The target was the RND efflux pump membrane fusion protein barrel-sandwich domain-containing protein from Pseudomonadota.

Target sequence: MDLDTGARDVVVSRDALIRYPDGRITVWVVQNDGDKTSVTERRVEIGLAFDGLVQVLSGLKEGERVVVRGNESLREGQAVQLAS

Starting minibinder sequence: SNELAREMDAKVDKKGNLYFEITIIENGKIRKYKLYANDPDYEAKLRKIFEDYPESVFKFFLFLIKRRIKEFEAQ

Structure prediction before any mutation:
């Protein structure tokens, strides 16, 4: 059994970030509940940034997906149909 | 697609070799890759993983990999 070092780097598009006047930074995380897909707003801490990409230091779990386009009109728990 | 995630996990195999699992989730598809730090071709393989992405994606992940290698070697 291989050792998981615990070191994980998560990288998202800068376009996924929502910056609030009070300094909070959030993303919309896609939630799957059976056959339903919805979104929940999640506070994140960010780290290194380069050329449209941003390292997320906390707030995202393994395998989670974030909304990159159309995120400015979303509401908590809103049902979504993601384009492919 | 309106969603995207890229993850990299640093792991050590039973022989003590550091490797990275890279997961790309795009358009509902999940792609996974494995890169060993001691593979002399790891940089070229990383470039191949991200060949269809802007150069900055490759450079950012290469930077993160090199940081993790330094951390591992300092232990």
């Amino acid at each position: 059994m291989d050792l998981d070092t615990g070191a994980r780097d998560v990288v998202v598009s800068r376009d996924a970030l929502i910056r609030y006047p009070d300094g909070r930074i959030t993303v919309w995380v896609v939630q799957n509940d059976g056959d339903k897909t919805s979104v929940t707003e999640r506070r994140v801490e960010i780290g290194l940034a380069f050329d449209g990409l941003v390292q997320v230091l906390s707030g995202l779990k393994e395998g989670e997906r974030v909304v990159v386009r159309g995120n400015e009109s979303l509401r908590e728990g809103q049902a979504v149909q993601l384009a492919s | 697609s309106n969603e995207l995630a890229r993850e990299m996990d640093a792991k050590v195999d039973k022989k003590g070799n550091l490797y990275f699992e890279i997961t790309i989730i795009e358009n509902g598809k999940i792609r996974k890759y494995k890169l060993y730090a001691n593979d002399p071709d790891y940089e070229a393989k990383l470039r191949k993983i991200f060949e269809d992405y802007p150069e900055s994606v490759f450079k950012f992940f290469l930077f993160l990999i090199k940081r993790r290698i330094k951390e591992f070697e300092a232990q």

All structures and binding outcomes below were computational estimates, and none was measured.

The first mutant combined Y19A and F60N, and its predicted affinity fell sharply relative to the starting design. Binder Y19, on the second strand, had packed against and hydrogen-bonded to target D2, while binder F60, on the second helix, had covered target V11, L48 and L53. The mutant could not be placed reliably on the target. Loss of aromatic packing was a plausible cause, although neither swap was tested alone. The starting design remained the incumbent.

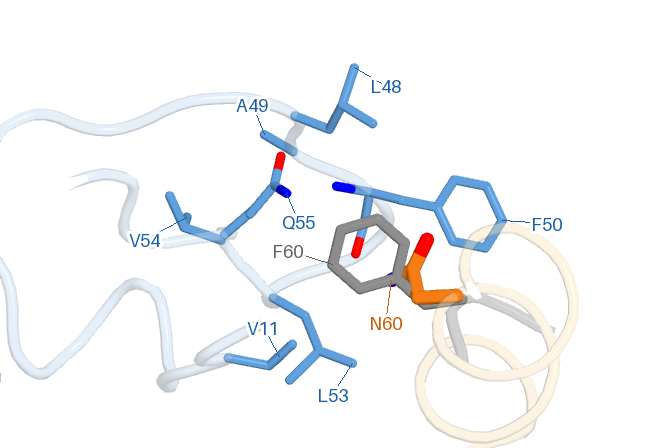
F60N is overlaid on the earlier design's pose near target V11, L48 and L53, with the old side chain gray, the new one orange and target residues blue. Only one of the repeated predictions is pictured each time, with dashes for its possible hydrogen bonds; some don't hold up in repeat predictions, and the text doesn't count them.

The A5L mutant was predicted to be a better binder than the incumbent. On the binder's first strand, alanine had only grazed target V11, E64 and R65, whereas leucine packed against target V10, G63 and E64, apparently filling space beside the strand. Binder E7 also reached target V10, and binder R67 formed a salt bridge with target D9. A5L was carried forward.

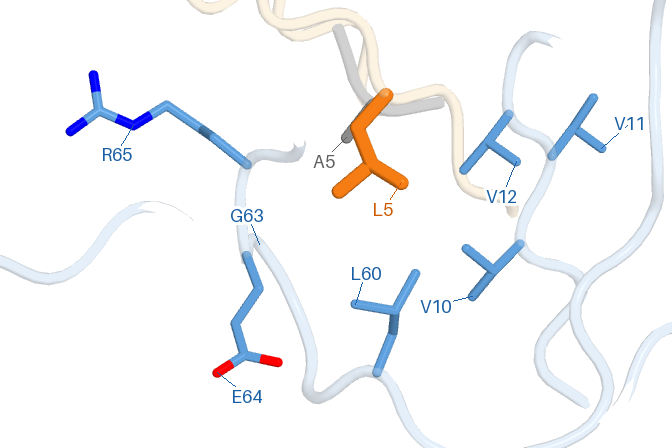
A5L is shown with target V10, G63 and E64.

The F60Y mutant was predicted to bind less avidly than the incumbent. Tyrosine kept the ring's contacts with target V11, L48, F50 and L53 and added hydrogen bonds to the backbone of target L48 and Q55, while binder S56 lost contact with target F50. The new bonds may not have repaid the cost of burying a hydroxyl group in a largely nonpolar patch. F60 was retained.

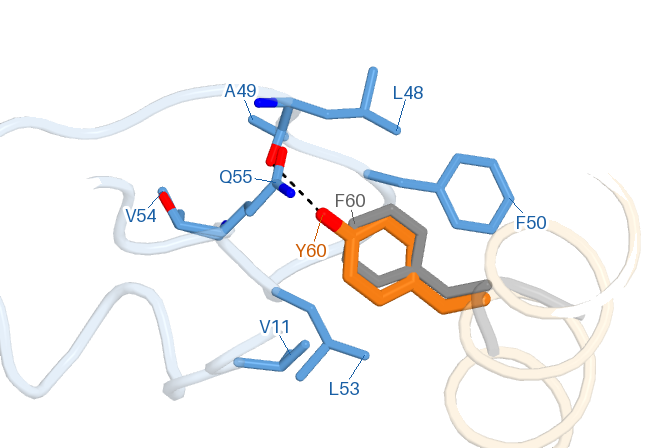
F60Y is shown among target V11, L48, F50, L53 and Q55.

Against the incumbent, the R6E mutant was modelled as the weaker binder. Both residues made the same backbone hydrogen bond from the binder's first strand to target V11, so the contacts did not explain the difference. Glutamate, with its shorter aliphatic stem, may have suited the nonpolar surroundings less well than arginine. The swap was dropped.

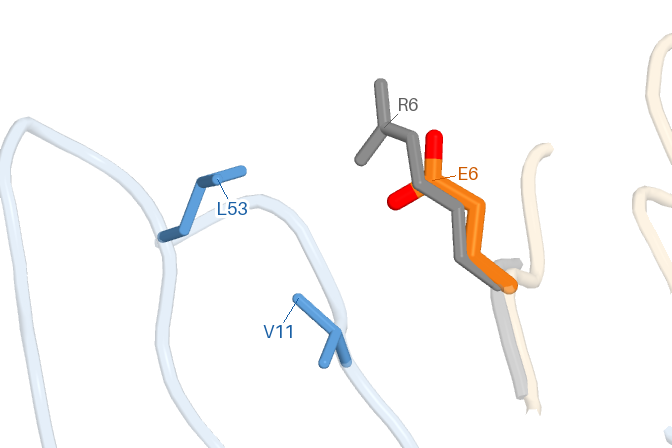
R6E is shown beside target V11 and L53.

With N2D and F63I together, the complex was predicted to be more stable. In the binder's N-terminal loop, aspartate kept the backbone hydrogen bond to target V68 and added packing against target R69, whose positive charge could favor an acidic neighbor. On the binder's second helix, isoleucine largely gave up the phenylalanine's contact with target L48. Among other shifts, binder F60 reached target A49, and binder R67 lost its salt bridge to target D9. Neither swap could be credited separately, and both entered the incumbent.

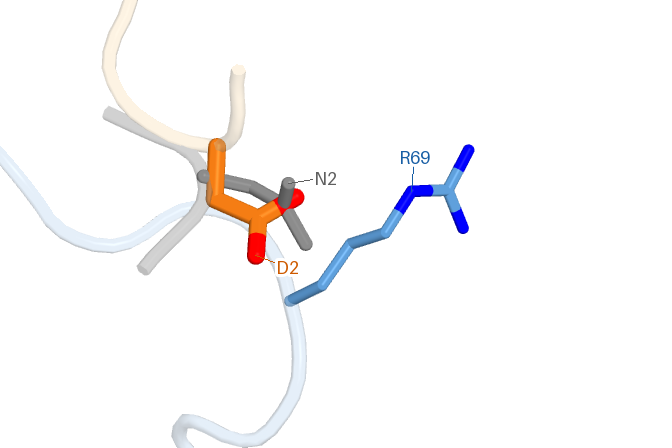
N2D is shown next to target R69.

Comparison of the D9R mutant with the incumbent pointed to much weaker predicted binding. Binder D9 had rested against target R8, though it also lay near the like charge of target E62. With arginine there, no reliable bound arrangement emerged. Repulsion from target R8, or the extra bulk, may have outweighed any attraction to target E62. The aspartate was kept.

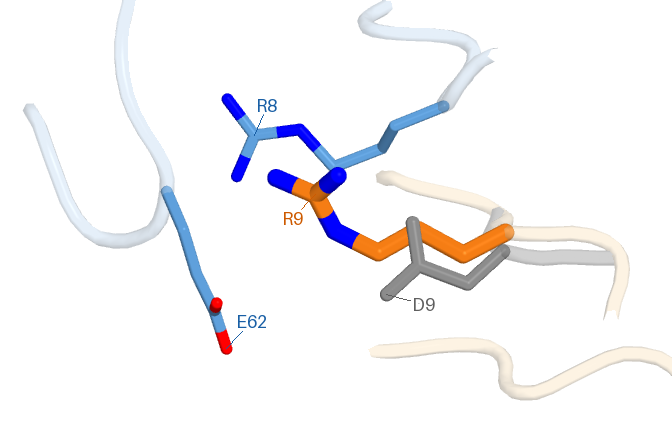
D9R is overlaid on the earlier design's pose near target R8 and E62.

Following S1G and L5F, predicted affinity decreased relative to the incumbent. Binder S1 had only brushed target A83, and glycine gained a backbone hydrogen bond with target R69. Phenylalanine kept leucine's contacts with target V10, G63 and E64 and extended to R65, while binder I63 reached target F50. These gains did not account for the decline, which might have reflected an oversized ring or a more flexible terminus. Neither swap was kept.

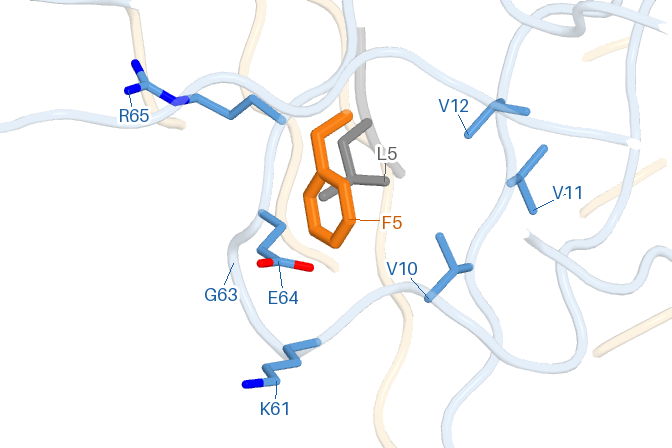
L5F is shown with target V10, G63, E64 and R65.

The R6F mutant was computed to be a far better binder than the incumbent. Phenylalanine preserved the backbone hydrogen bond to target V11 and also packed against that residue. Elsewhere, binder L4 gained contact with target V68, binder K11 with target D4 and binder I63 with target F50, while binder L5 lost target E64. An aromatic ring presumably matched this hydrophobic surface better than either arginine or glutamate. The mutant became the incumbent.

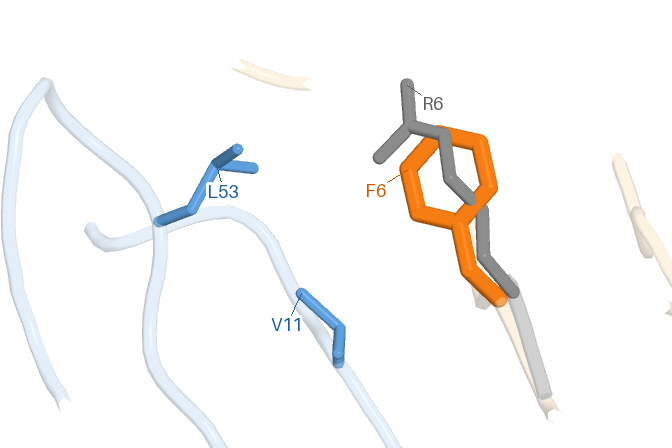
R6F is shown beside target V11 and L53.

The E73L mutant was expected to bind about as well as the incumbent. This position, near the end of the binder's second helix, made no persistent contact with the target as either residue, which probably explained its tolerance. Binder E3 gained packing against target L82 without evident benefit. The incumbent was unchanged.

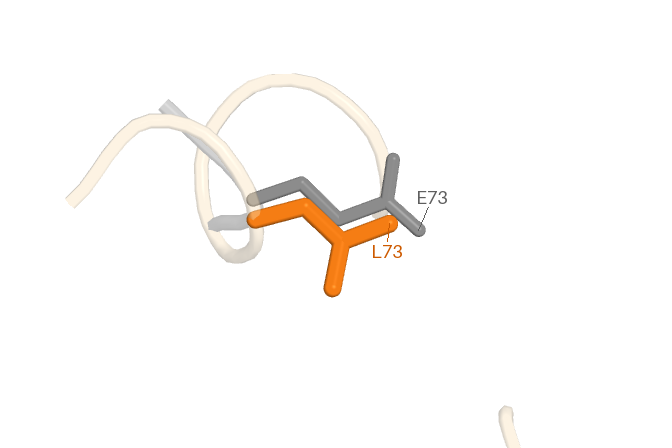
E73L is shown with no target residue close enough to be drawn.

Versus the incumbent, the mutant carrying D13E and V57P was predicted to be the weaker binder. Either acid at binder position 13 only skimmed target D2, and proline kept valine's contact with target L53. Binder E3 gained target L82, but binder L4 and K11 lost their packing against target V68 and D4, respectively. Proline lacks an amide hydrogen and may have disturbed the second helix, although its effect was not isolated. Both swaps were discarded.

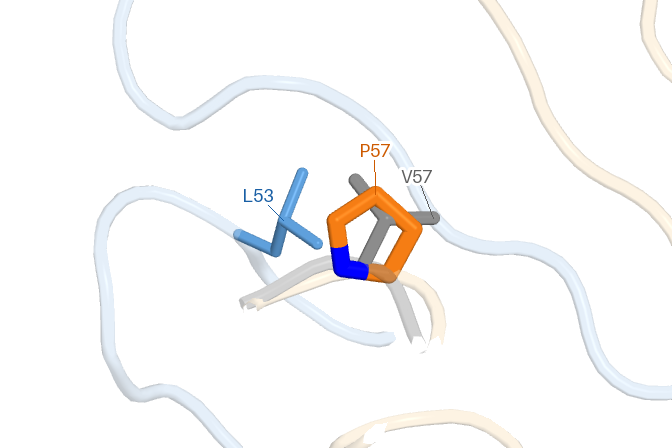
V57P is shown next to target L53.

Once the binder acquired D2G and E3Y, the complex was expected to be far less stable. Glycine retained the backbone hydrogen bond to target V68. Tyrosine still lay against target V30 and R65 but could not replace glutamate's salt bridge to R65. Binder L4 also lost its backbone hydrogen bond to target V66 and its packing against V68, and binder K11 left target D4. Lost charge pairing and added flexibility may together have loosened this end of the binder, and the pair was rejected.

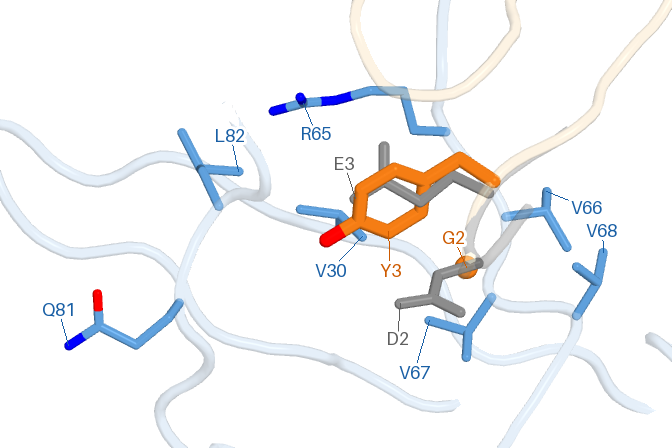
E3Y and D2G are shown with target V30, R65, V66 and V68.

Set against the incumbent, the E3Q mutant bound more weakly in the prediction. Glutamine resembles glutamate in size but has no charge, and it exchanged the salt bridge to target R65 and packing against V30 and R65 for contact with target V66. Binder L4 again lost its hold on target V66 and V68. This single swap suggested that the negative charge helped anchor the adjoining strand, and binder E3 stayed.

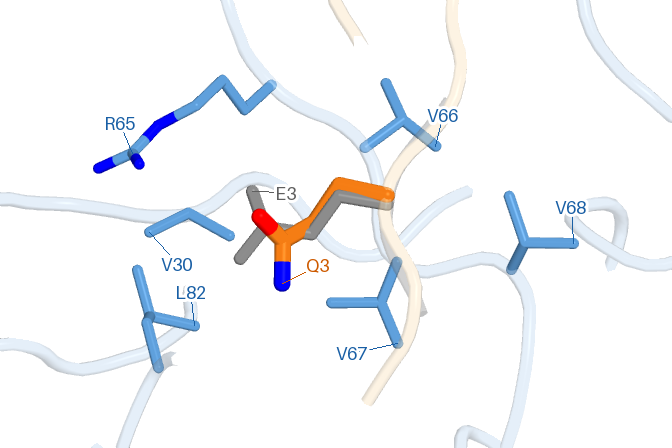
E3Q is shown with target V30, R65 and V66.

After E7R and V57T, computed affinity was lower than the incumbent's. Binder E7 had formed a salt bridge with target R8 and a hydrogen bond to the backbone of target G63. Arginine made neither, though it packed against target R8 and E62. Threonine kept valine's contact with target L53 but brought a hydroxyl to it, and binder L4 lost its contacts with target V66 and V68. Either the charge reversal or the added polarity could have been responsible, and neither swap was adopted.

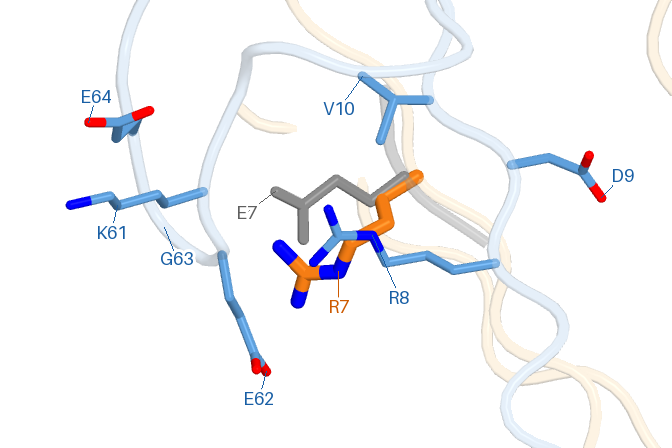
E7R is shown among target R8, E62 and G63.

The L4R mutant was modelled as a much worse binder than the incumbent. Leucine had hydrogen-bonded through its backbone to target V66 and packed against V68, whereas arginine made only glancing contact with target V12, V66 and V68. The salt bridges from binder E3 to target R65 and from binder E7 to target R8 also disappeared. A long, charged side chain among these valines seemed to unsettle much of the strand. L4 was retained.

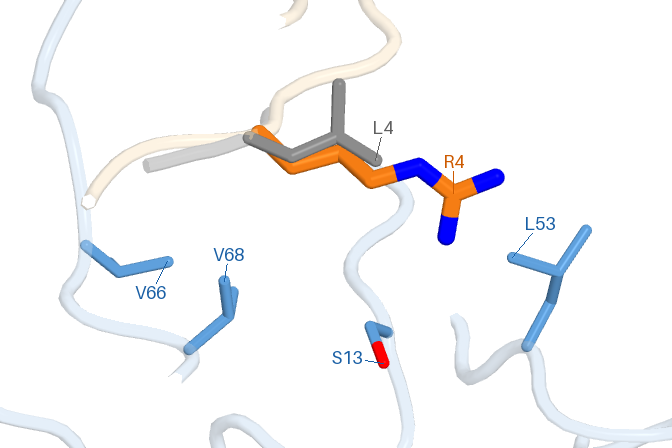
L4R is shown near target S13, L53, V66 and V68.

The I25Y mutant was predicted to bind less avidly than the incumbent. From the binder's second strand, tyrosine kept isoleucine's contact with target G63 and added R65. Binder E7 gained packing against target R8 but lost its hydrogen bond to G63, and binder L4 lost its contacts with target V66 and V68. The larger ring may have displaced the neighboring first strand. The swap was not carried forward.

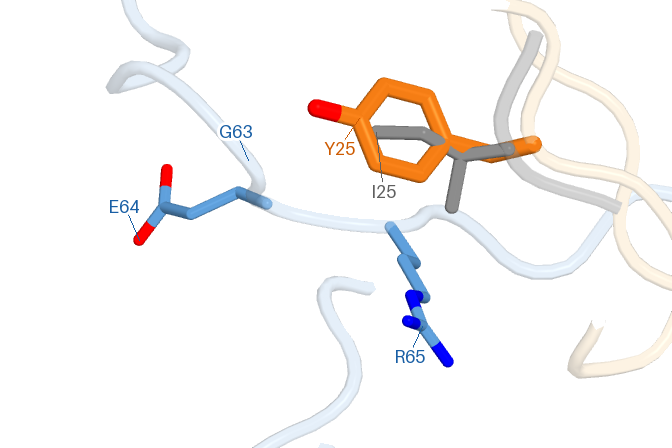
I25Y is shown beside target G63, E64 and R65.

Versus the incumbent, the mutant combining D9E and R67I was expected to be an equally good binder. Glutamate at binder position 9 no longer packed against target R8 and lay near the acidic target residues D4 and E62. Isoleucine at binder position 67 removed only a marginal contact with target L48. Beside the D9R result, this suggested that position 9 tolerated a longer acid better than a charge reversal, although the paired swaps could have offset each other. The incumbent stood.

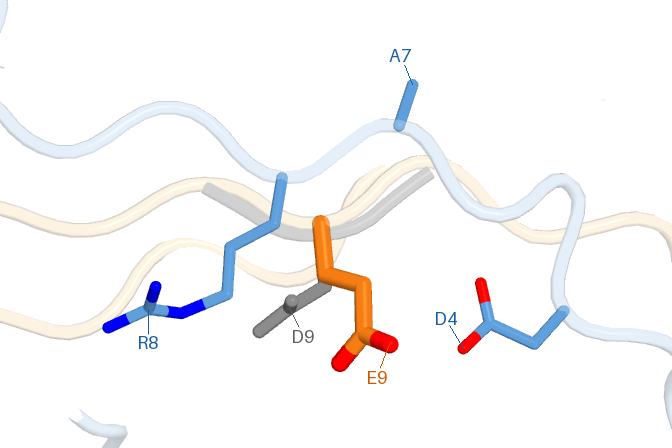
D9E is shown with target D4, A7 and R8.

The best design overall carried N2D, A5L, R6F and F63I. It was predicted to bind far better than the starting design, and its interface was modelled with confidence.

Final sequence: SDELLFEMDAKVDKKGNLYFEITIIENGKIRKYKLYANDPDYEAKLRKIFEDYPESVFKFFLILIKRRIKEFEAQ

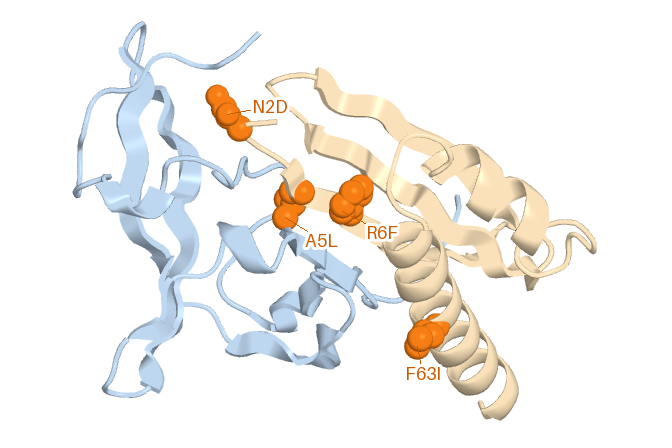
The whole final complex is shown with the target pale blue, the binder pale orange and the side chains that differ from the start as orange spheres.

Taken together, the predictions favored a binder whose N-terminal loop and first strand paired with the target backbone, through binder positions 2, 4, 6, 8, 10 and 12. Along that strand they favored hydrophobic side chains against the target's valines: binder L4 on V68, binder L5 on V10 and binder F6 on V11, the last giving the largest predicted gain. On the second helix, they favored a nonpolar aromatic ring at binder position 60, covering target V11, L48, F50 and L53.

Around this core, the predictions favored acidic residues facing the target's arginines, with binder E3 at target R65 and binder E7 and D9 at target R8. The support for binder E7 came only from a paired swap, as did that for binder D2, Y19, V57 and I63. The changes to avoid were charge at binder positions 4 and 6, loss of the acid at 3, charge reversal at 9, a polar group at 60 and a bulky ring at 25, and possibly also a ring at 5 or proline at 57. Added contacts alone did not ensure better predicted binding, and every mutant in which binder L4 was seen to lose its backbone hydrogen bond to target V66 fared worse.